Biochemist: A phenylalanine on a loop, next to a proline, marks this site on the bleomycin resistance protein from Actinomycetes. The binder is a helical minibinder of 63 residues, so any higher residue number belongs to the target.

The target sequence is: MAATEPDRAKAMARRLRARMDADGIPITHSHALELVAAALGHRDWNTAAAALSAETRAASTDSENRETDATPSVSHPVTVPILRTFPGEEAERFYVGYLGFQLDWEHRFDDGMPLYRQVSREGCVLHLSEHHGDATPGSAVRIRVADVHALQRRLEADPLYPLRIGVTVQEWGADLVVPDPFGNRLVFHTP

The starting binder is: SRRRRRYLLKGLAQVRFHERQALRVVRAYERGEATLDEYREYRAWYERFRKFARRYERQLAAL

Backbone model:
């Protein structure tokens, strides 16, 4: 009876359920859907959890018959840095609101447990984890951008983060170092 | 729950470690053993980690 409510996630949930049955742990289709949503944050098909949420919202708005910007197939880079974040609103405000990353998906196992998120911007994909075991504060990542001077001007104009941040020109390009609220550094660069 | 308490305790321990490391640099500046730039940077880190440690402590107290 667990497979009585098909939706776009059902093929994934069926595969998960079949695997759990093979391991001797039967679950319902509804439970498998919850697990698929939770687990998709951990794989290259990672956009599937966010895509499932976006597809659910898109399905409810498909009566307008409008193409959404949330549907592109995501080509994930070979390496995805995991950065330490802490509970609260600071990560979304900084990465999405201030830096302009898109929140692709998020996963939380239960209420009060750590949140794990994927954010992306212009081909850069990062994971943001509230779990102490996934990362530590103080990490640095270098992120290629098309025009670090334009980025600097946009960030300086933001009233929420009135940082004086300068572009440093080096032999290998121009760098803009932006500290996040958690002790990490994002080094944006234009070759 | 026990899992949530363990998660919060481990997160708090990690944050407190980094808070203490930042405080060492702040103290070093007070002894003349760090630059003003180092002091400003590590004081900011200390304040951030202290804030998040307090948030973990409040969550633990609410269990």
């Amino acid at each position: 009876m667990a497979a009585t409510e098909p939706d776009r996630a059902k093929a994934m949930a069926r595969r998960l359920r079949a695997r759990m049955d093979a391991d001797g742990i039967p679950i319902t289709h509804s439970h498998a859907l919850e697990l698929v949503a939770a687990a998709l944050g951990h794989r290259d098909w990672n956009t599937a959890a966010a895509a499932l949420s976006a597809e659910t919202r898109a399905a409810s708005t498909d009566s307008e018959n409008r193409e959404t910007d949330a549907t592109p197939s995501v080509s994930h880079p070979v390496t995805v840095p995991i950065l330490r974040t802490f509970p609260g609103e600071e990560a979304e405000r900084f990465y999405v609101g201030y830096l302009g990353f898109q929140l692709d998906w998020e996963h939380r196992f239960d209420d009060g447990m750590p949140l794990y998120r994927q954010v992306s911007r212009e081909g850069c994909v990062l994971h943001l984890s509230e779990h102490h075991g996934d990362a530590t504060p103080g990490s640095a990542v270098r992120i290629r951008v098309a025009d670090v001077h334009a980025l600097q001007r946009r960030l300086e104009a933001d009233p929420l983060y009135p940082l004086r941040i300068g572009v440093t020109v080096q032999e290998w390009g121009a760098d803009l170092v932006v500290p996040d609220p958690f002790g990490n550094r994002l080094v944006f660069h234009t070759p | 729950s026990r899992r949530r308490r363990r998660y919060l305790l481990k997160g708090l321990a990690q944050v407190r470690f980094h808070e203490r490391q930042a405080l060492r640099v702040v103290r070093a500046y007070e002894r003349g053993e760090a630059t003003l730039d180092e002091y400003r940077e590590y004081r900011a880190w200390y304040e951030r980690f202290r804030k998040f440690a307090r948030r973990y402590e409040r969550q633990l107290a609410a269990l």

How are substitutions judged?

Structural biologist: Their effects are inferred from how a model rates the predicted interface, so structures and outcomes alike are computed, not measured.

Biochemist: The first step pairs G11H in helix 1 with F52L in helix 2. What happens?

Structural biologist: Predicted affinity is far lower. In the starting binder, Gly11 just grazes the target's Arg84 and His132, while Phe52 rests against Phe86, Glu90 and Phe182. The variant cannot be placed reliably. Crowding at position 11 or loss of the ring at 52 could be responsible.

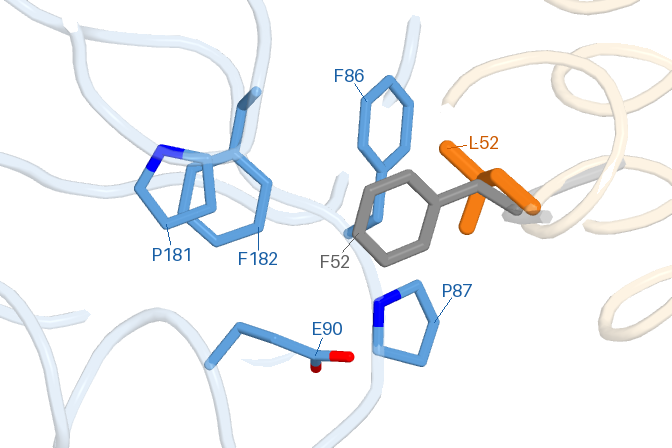
F52L overlaid on the earlier pose near target Phe86, Glu90 and Phe182, with the old side chain gray, the new one orange and target residues blue. The close-ups each come from a single predicted structure, whose polar contacts are dashed; the discussion ignores those that don't recur across predictions.

Biochemist: And F52N alone?

Structural biologist: The modelled interaction gets much weaker, with no dependable pose. A small polar amide is probably a poor replacement for a ring lying against the target's phenylalanines.

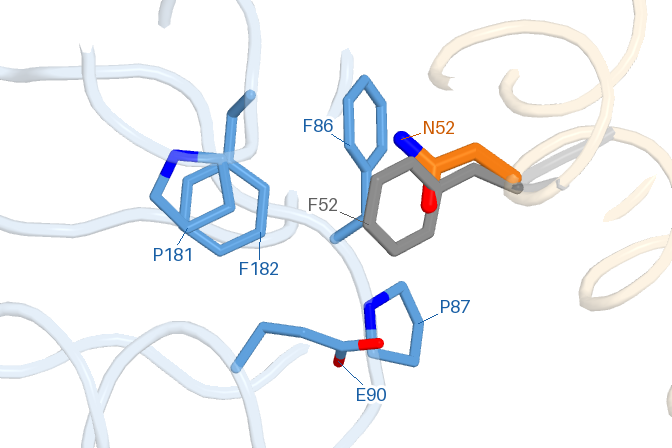
F52N overlaid on the earlier pose, beside target Phe86 and Phe182.

Biochemist: What about Q14H, in helix 1?

Structural biologist: Predicted affinity is again far lower. The binder's Gln14 hydrogen-bonds to Arg84 and the backbone of His132 and Ala135. A rigid histidine ring may not reach those partners, though the variant's placement is too uncertain to tell.

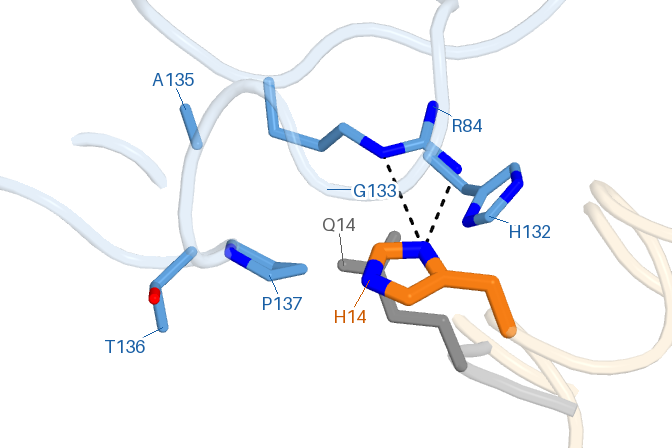
Q14H with target Arg84, His132 and Ala135.

Biochemist: Next come Y7I and R48E, one on each helix.

Structural biologist: Together they make the modelled interaction much weaker. The binder's Tyr7 originally touches Pro114 and hydrogen-bonds to the Glu130 backbone, and its Arg48 leans on Pro181. Isoleucine lacks the hydroxyl and glutamate reverses a charge, but no trustworthy pose emerges and their effects cannot be separated.

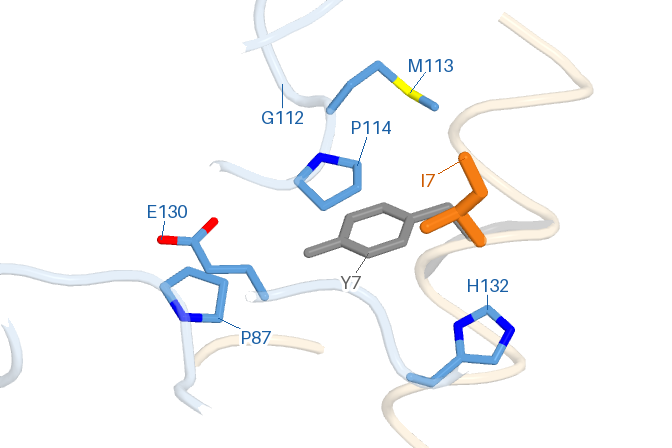
Y7I overlaid on the earlier pose, near target Pro114 and Glu130.

Biochemist: How does G11N with R48K fare?

Structural biologist: Predicted affinity is lower, and the binding geometry is uncertain. Lysine keeps the charge beside the target's Pro181, while asparagine adds bulk near Arg84 and His132. Position 11 may have little room, but it is not changed alone here.

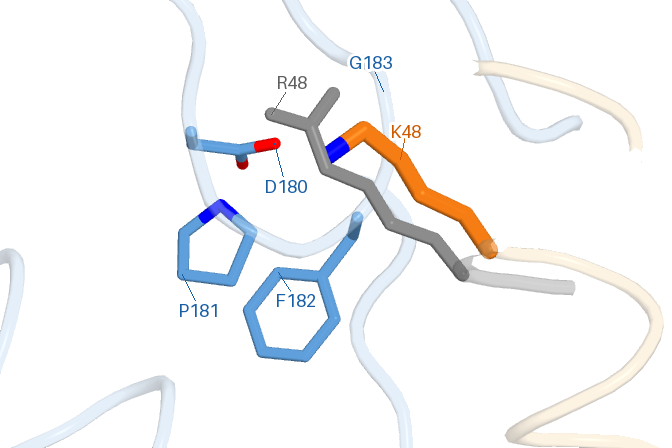
R48K beside target Asp180, Pro181 and Phe182.

Biochemist: Still on the starting binder, what does Q14E do?

Structural biologist: The modelled interaction gets much stronger, and this becomes the current lead. Glutamine's hydrogen bonds give way to a salt bridge between Glu14 and the target's Arg84. Glutamate has nearly the same shape and adds a complementary charge, which likely explains the gain. Elsewhere, the binder's Trp45 meets Pro137 and Gly138, its Tyr7 and Tyr56 lose hydrogen bonds, and Arg48 stops packing against Pro181.

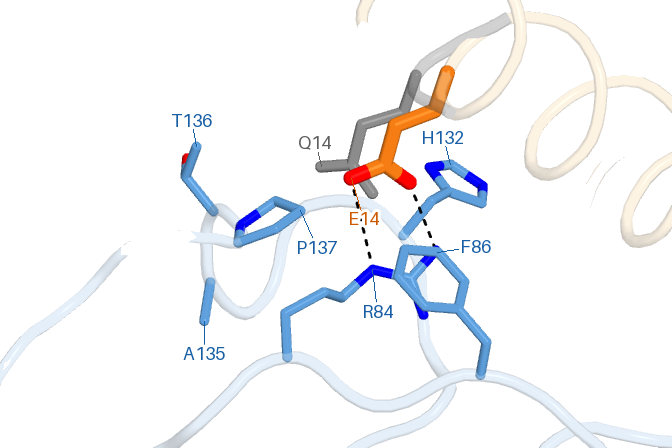
Q14E with target Arg84, Phe86 and His132.

Biochemist: With Glu14 kept, the next step adds H18R in helix 1 and A44Y in helix 2.

Structural biologist: Predicted affinity is higher, and both carry forward. Arg18 lies against the target's Pro137, as histidine does. Ala44 has no lasting contact, whereas Tyr44 reaches Pro162, Leu163, Asp180 and Pro181. That largely nonpolar patch plausibly suits a ring, although the gain belongs to the pair. The binder's Glu14 and Glu41 also gain packing, while Trp45 leaves Pro137 and Gly138, and Arg48 loses a hydrogen bond to the Pro181 backbone.

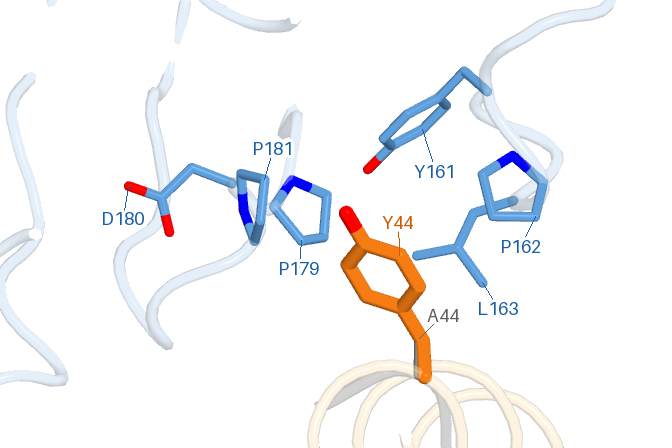
A44Y near target Pro162, Leu163 and Pro181, with the old binder overlaid on the new pose.

Biochemist: What about R4Y, near the start of helix 1?

Structural biologist: Predicted affinity is essentially unchanged, so the current lead stays. Arg4 rests on the target's Met113, while tyrosine only brushes it and Gly112. The binder's Tyr7 regains its bond to the Glu130 backbone, perhaps compensating.

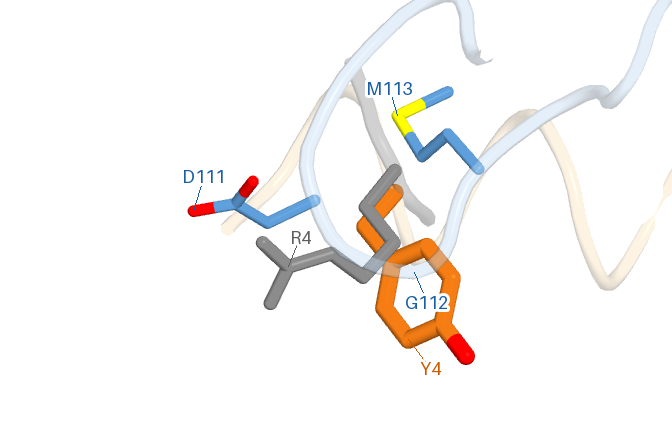
R4Y beside target Gly112 and Met113.

Biochemist: And Y56R, late in helix 2?

Structural biologist: That makes the modelled interaction far weaker. The binder's Tyr56 covers Phe86 and Pro87, and the variant has no reliable placement. This nonpolar surface presumably prefers a ring to a flexible, charged chain.

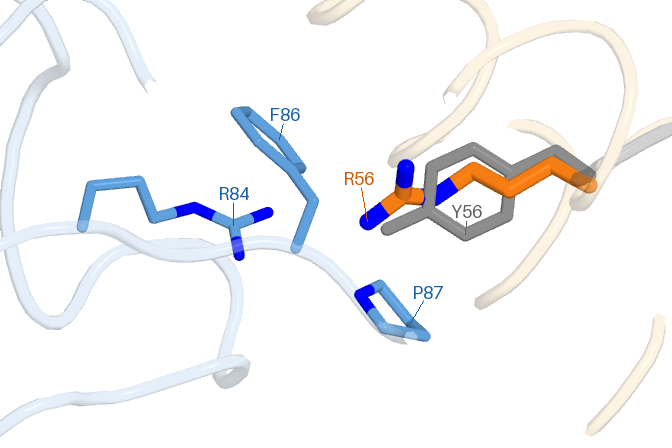
Y56R overlaid on the earlier pose, near target Arg84, Phe86 and Pro87.

Biochemist: Back at position 52, what does F52V give?

Structural biologist: Lower predicted affinity. Valine still touches the target's Phe86 but loses Glu90, Pro181 and Phe182. The binder's Val15 also leaves Phe86, and Arg55 loses its bonds to Pro87 and Glu90. Being hydrophobic seems insufficient without phenylalanine's reach.

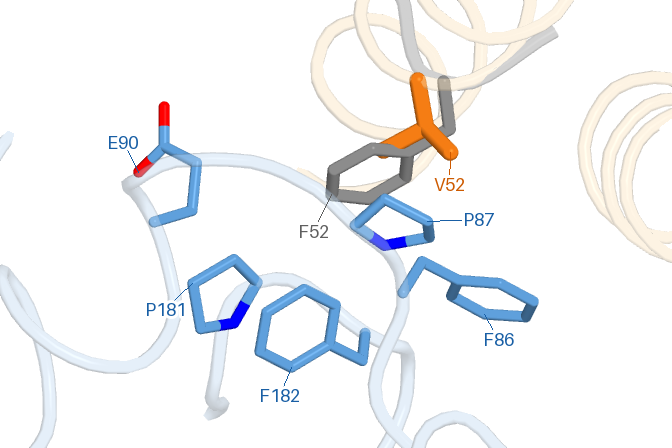
F52V among target Phe86, Glu90, Pro181 and Phe182.

Biochemist: One helical turn earlier, how about R48N?

Structural biologist: The modelled interaction gets stronger, and Asn48 joins the current lead. Arg48 contacts the target's Pro181 and forms a salt bridge with Glu90. Asparagine gives up that bridge but stays against Pro181 and hydrogen-bonds to its backbone, suggesting that a short amide fits this carbonyl well. Meanwhile, the binder's Arg4 gains a bond to the Gly112 backbone, and Glu14 loses touch with Pro137.

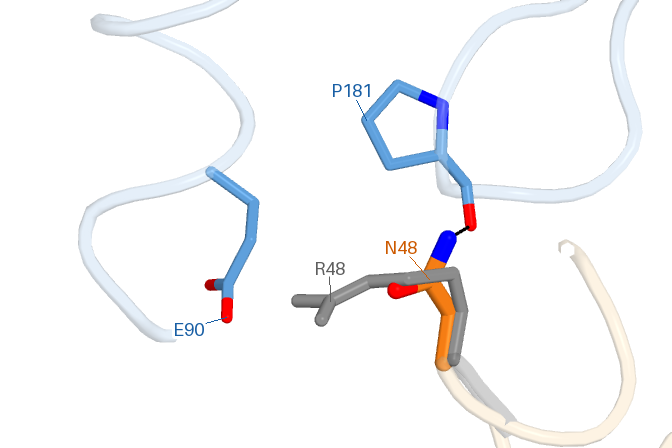
R48N with target Glu90 and Pro181.

Biochemist: What follows from R4H?

Structural biologist: Predicted affinity holds about level, and Arg4 stays. Histidine reproduces both the hydrogen bond to the target's Gly112 backbone and the packing against Gly112 and Met113.

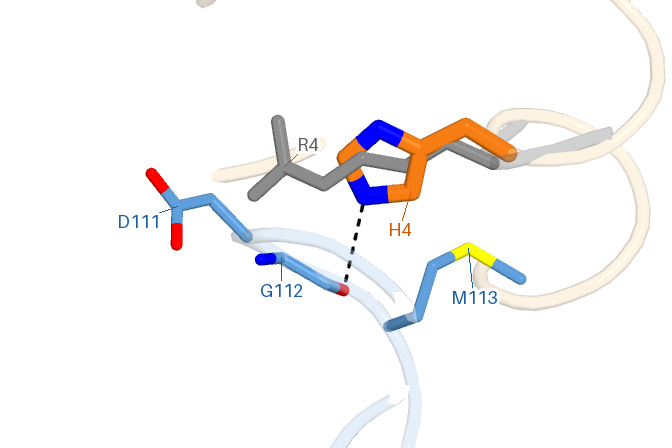
R4H next to target Gly112 and Met113.

Biochemist: And Y7V?

Structural biologist: The modelled interaction is about as strong, so the current lead stands. Tyrosine touches the target's Met113 and Pro114, and valine keeps only Pro114. The ring appears dispensable here. That casts suspicion on R48E in the earlier pairing with Y7I, though the background differs.

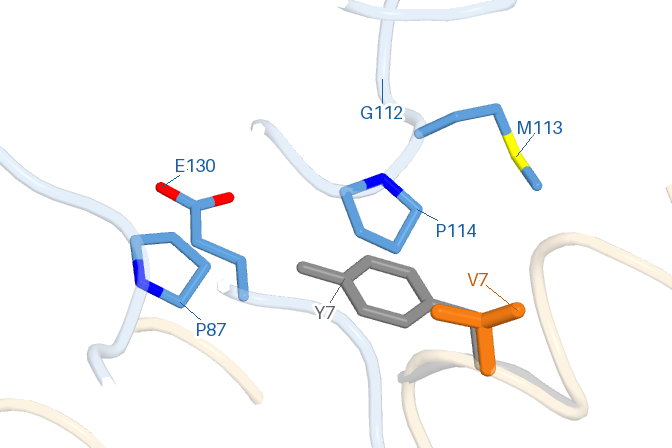
Y7V near target Met113 and Pro114.

Biochemist: What do R3A and R24A, both in helix 1, do together?

Structural biologist: They leave predicted affinity much the same, and neither is kept. The binder's Arg3 forms a salt bridge with Asp110 and lies against Met113, which alanine merely skims. Arg4 also loses its bond to Gly112. Position 24 has no persistent contact either way. The contacts don't explain why these losses cost so little.

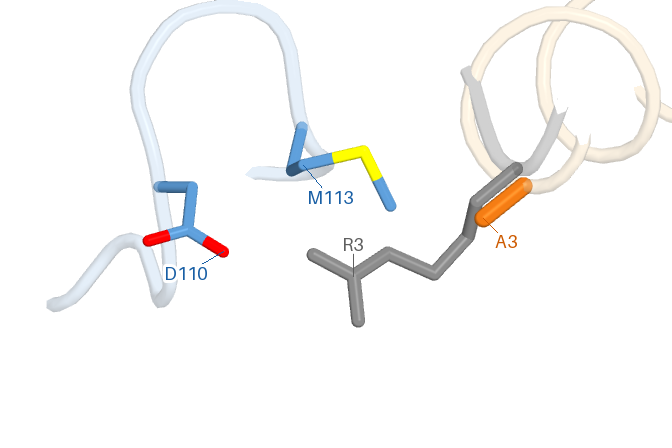
R3A with target Asp110 and Met113.

Biochemist: And R4K together with Y42F in helix 2?

Structural biologist: The modelled interaction hardly changes, and the current lead remains. Lys4 keeps arginine's packing against the target's Gly112 and Met113 without the hydrogen bond. Either ring at position 42 makes only glancing contact with Arg185, so the hydroxyl probably adds little.

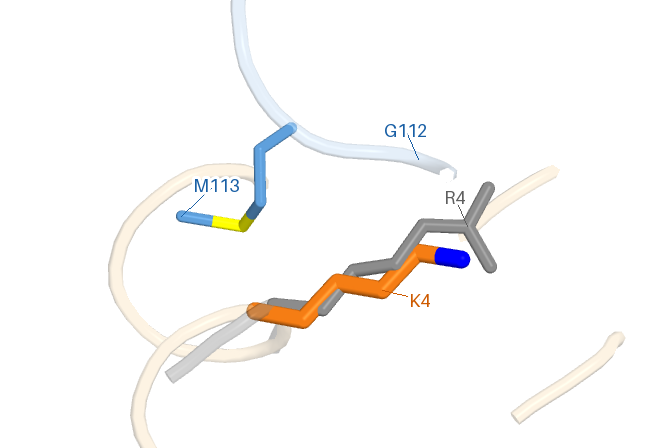
R4K alongside target Gly112 and Met113.

Biochemist: Which design ranks best overall?

Structural biologist: The one carrying Q14E, H18R, A44Y and R48N, with a confidently modelled interface and far higher predicted affinity than the start. Its sequence is: SRRRRRYLLKGLAEVRFRERQALRVVRAYERGEATLDEYREYRYWYENFRKFARRYERQLAAL

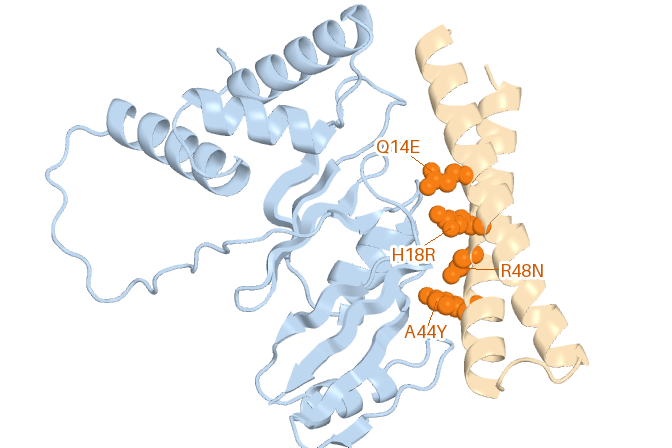
The final complex, with the target pale blue, the binder pale orange and side chains that differ from the start as orange spheres.

Biochemist: So what does this target want from a binder?

Structural biologist: The predictions favor glutamate at binder position 14, facing Arg84, and aromatic rings at 52 and 56, around Phe86. They also favor a short amide at 48 for the Pro181 backbone and, as a pair, arginine at 18 by Pro137 with tyrosine at 44 against Pro162 and Leu163. Positions 3, 4 and 7, near Met113, look more tolerant. The predictions argue against histidine at 14, smaller side chains at 52 and arginine at 56. Keeping glycine at 11 and avoiding an acid at 48 also seem prudent, though that rests only on paired substitutions.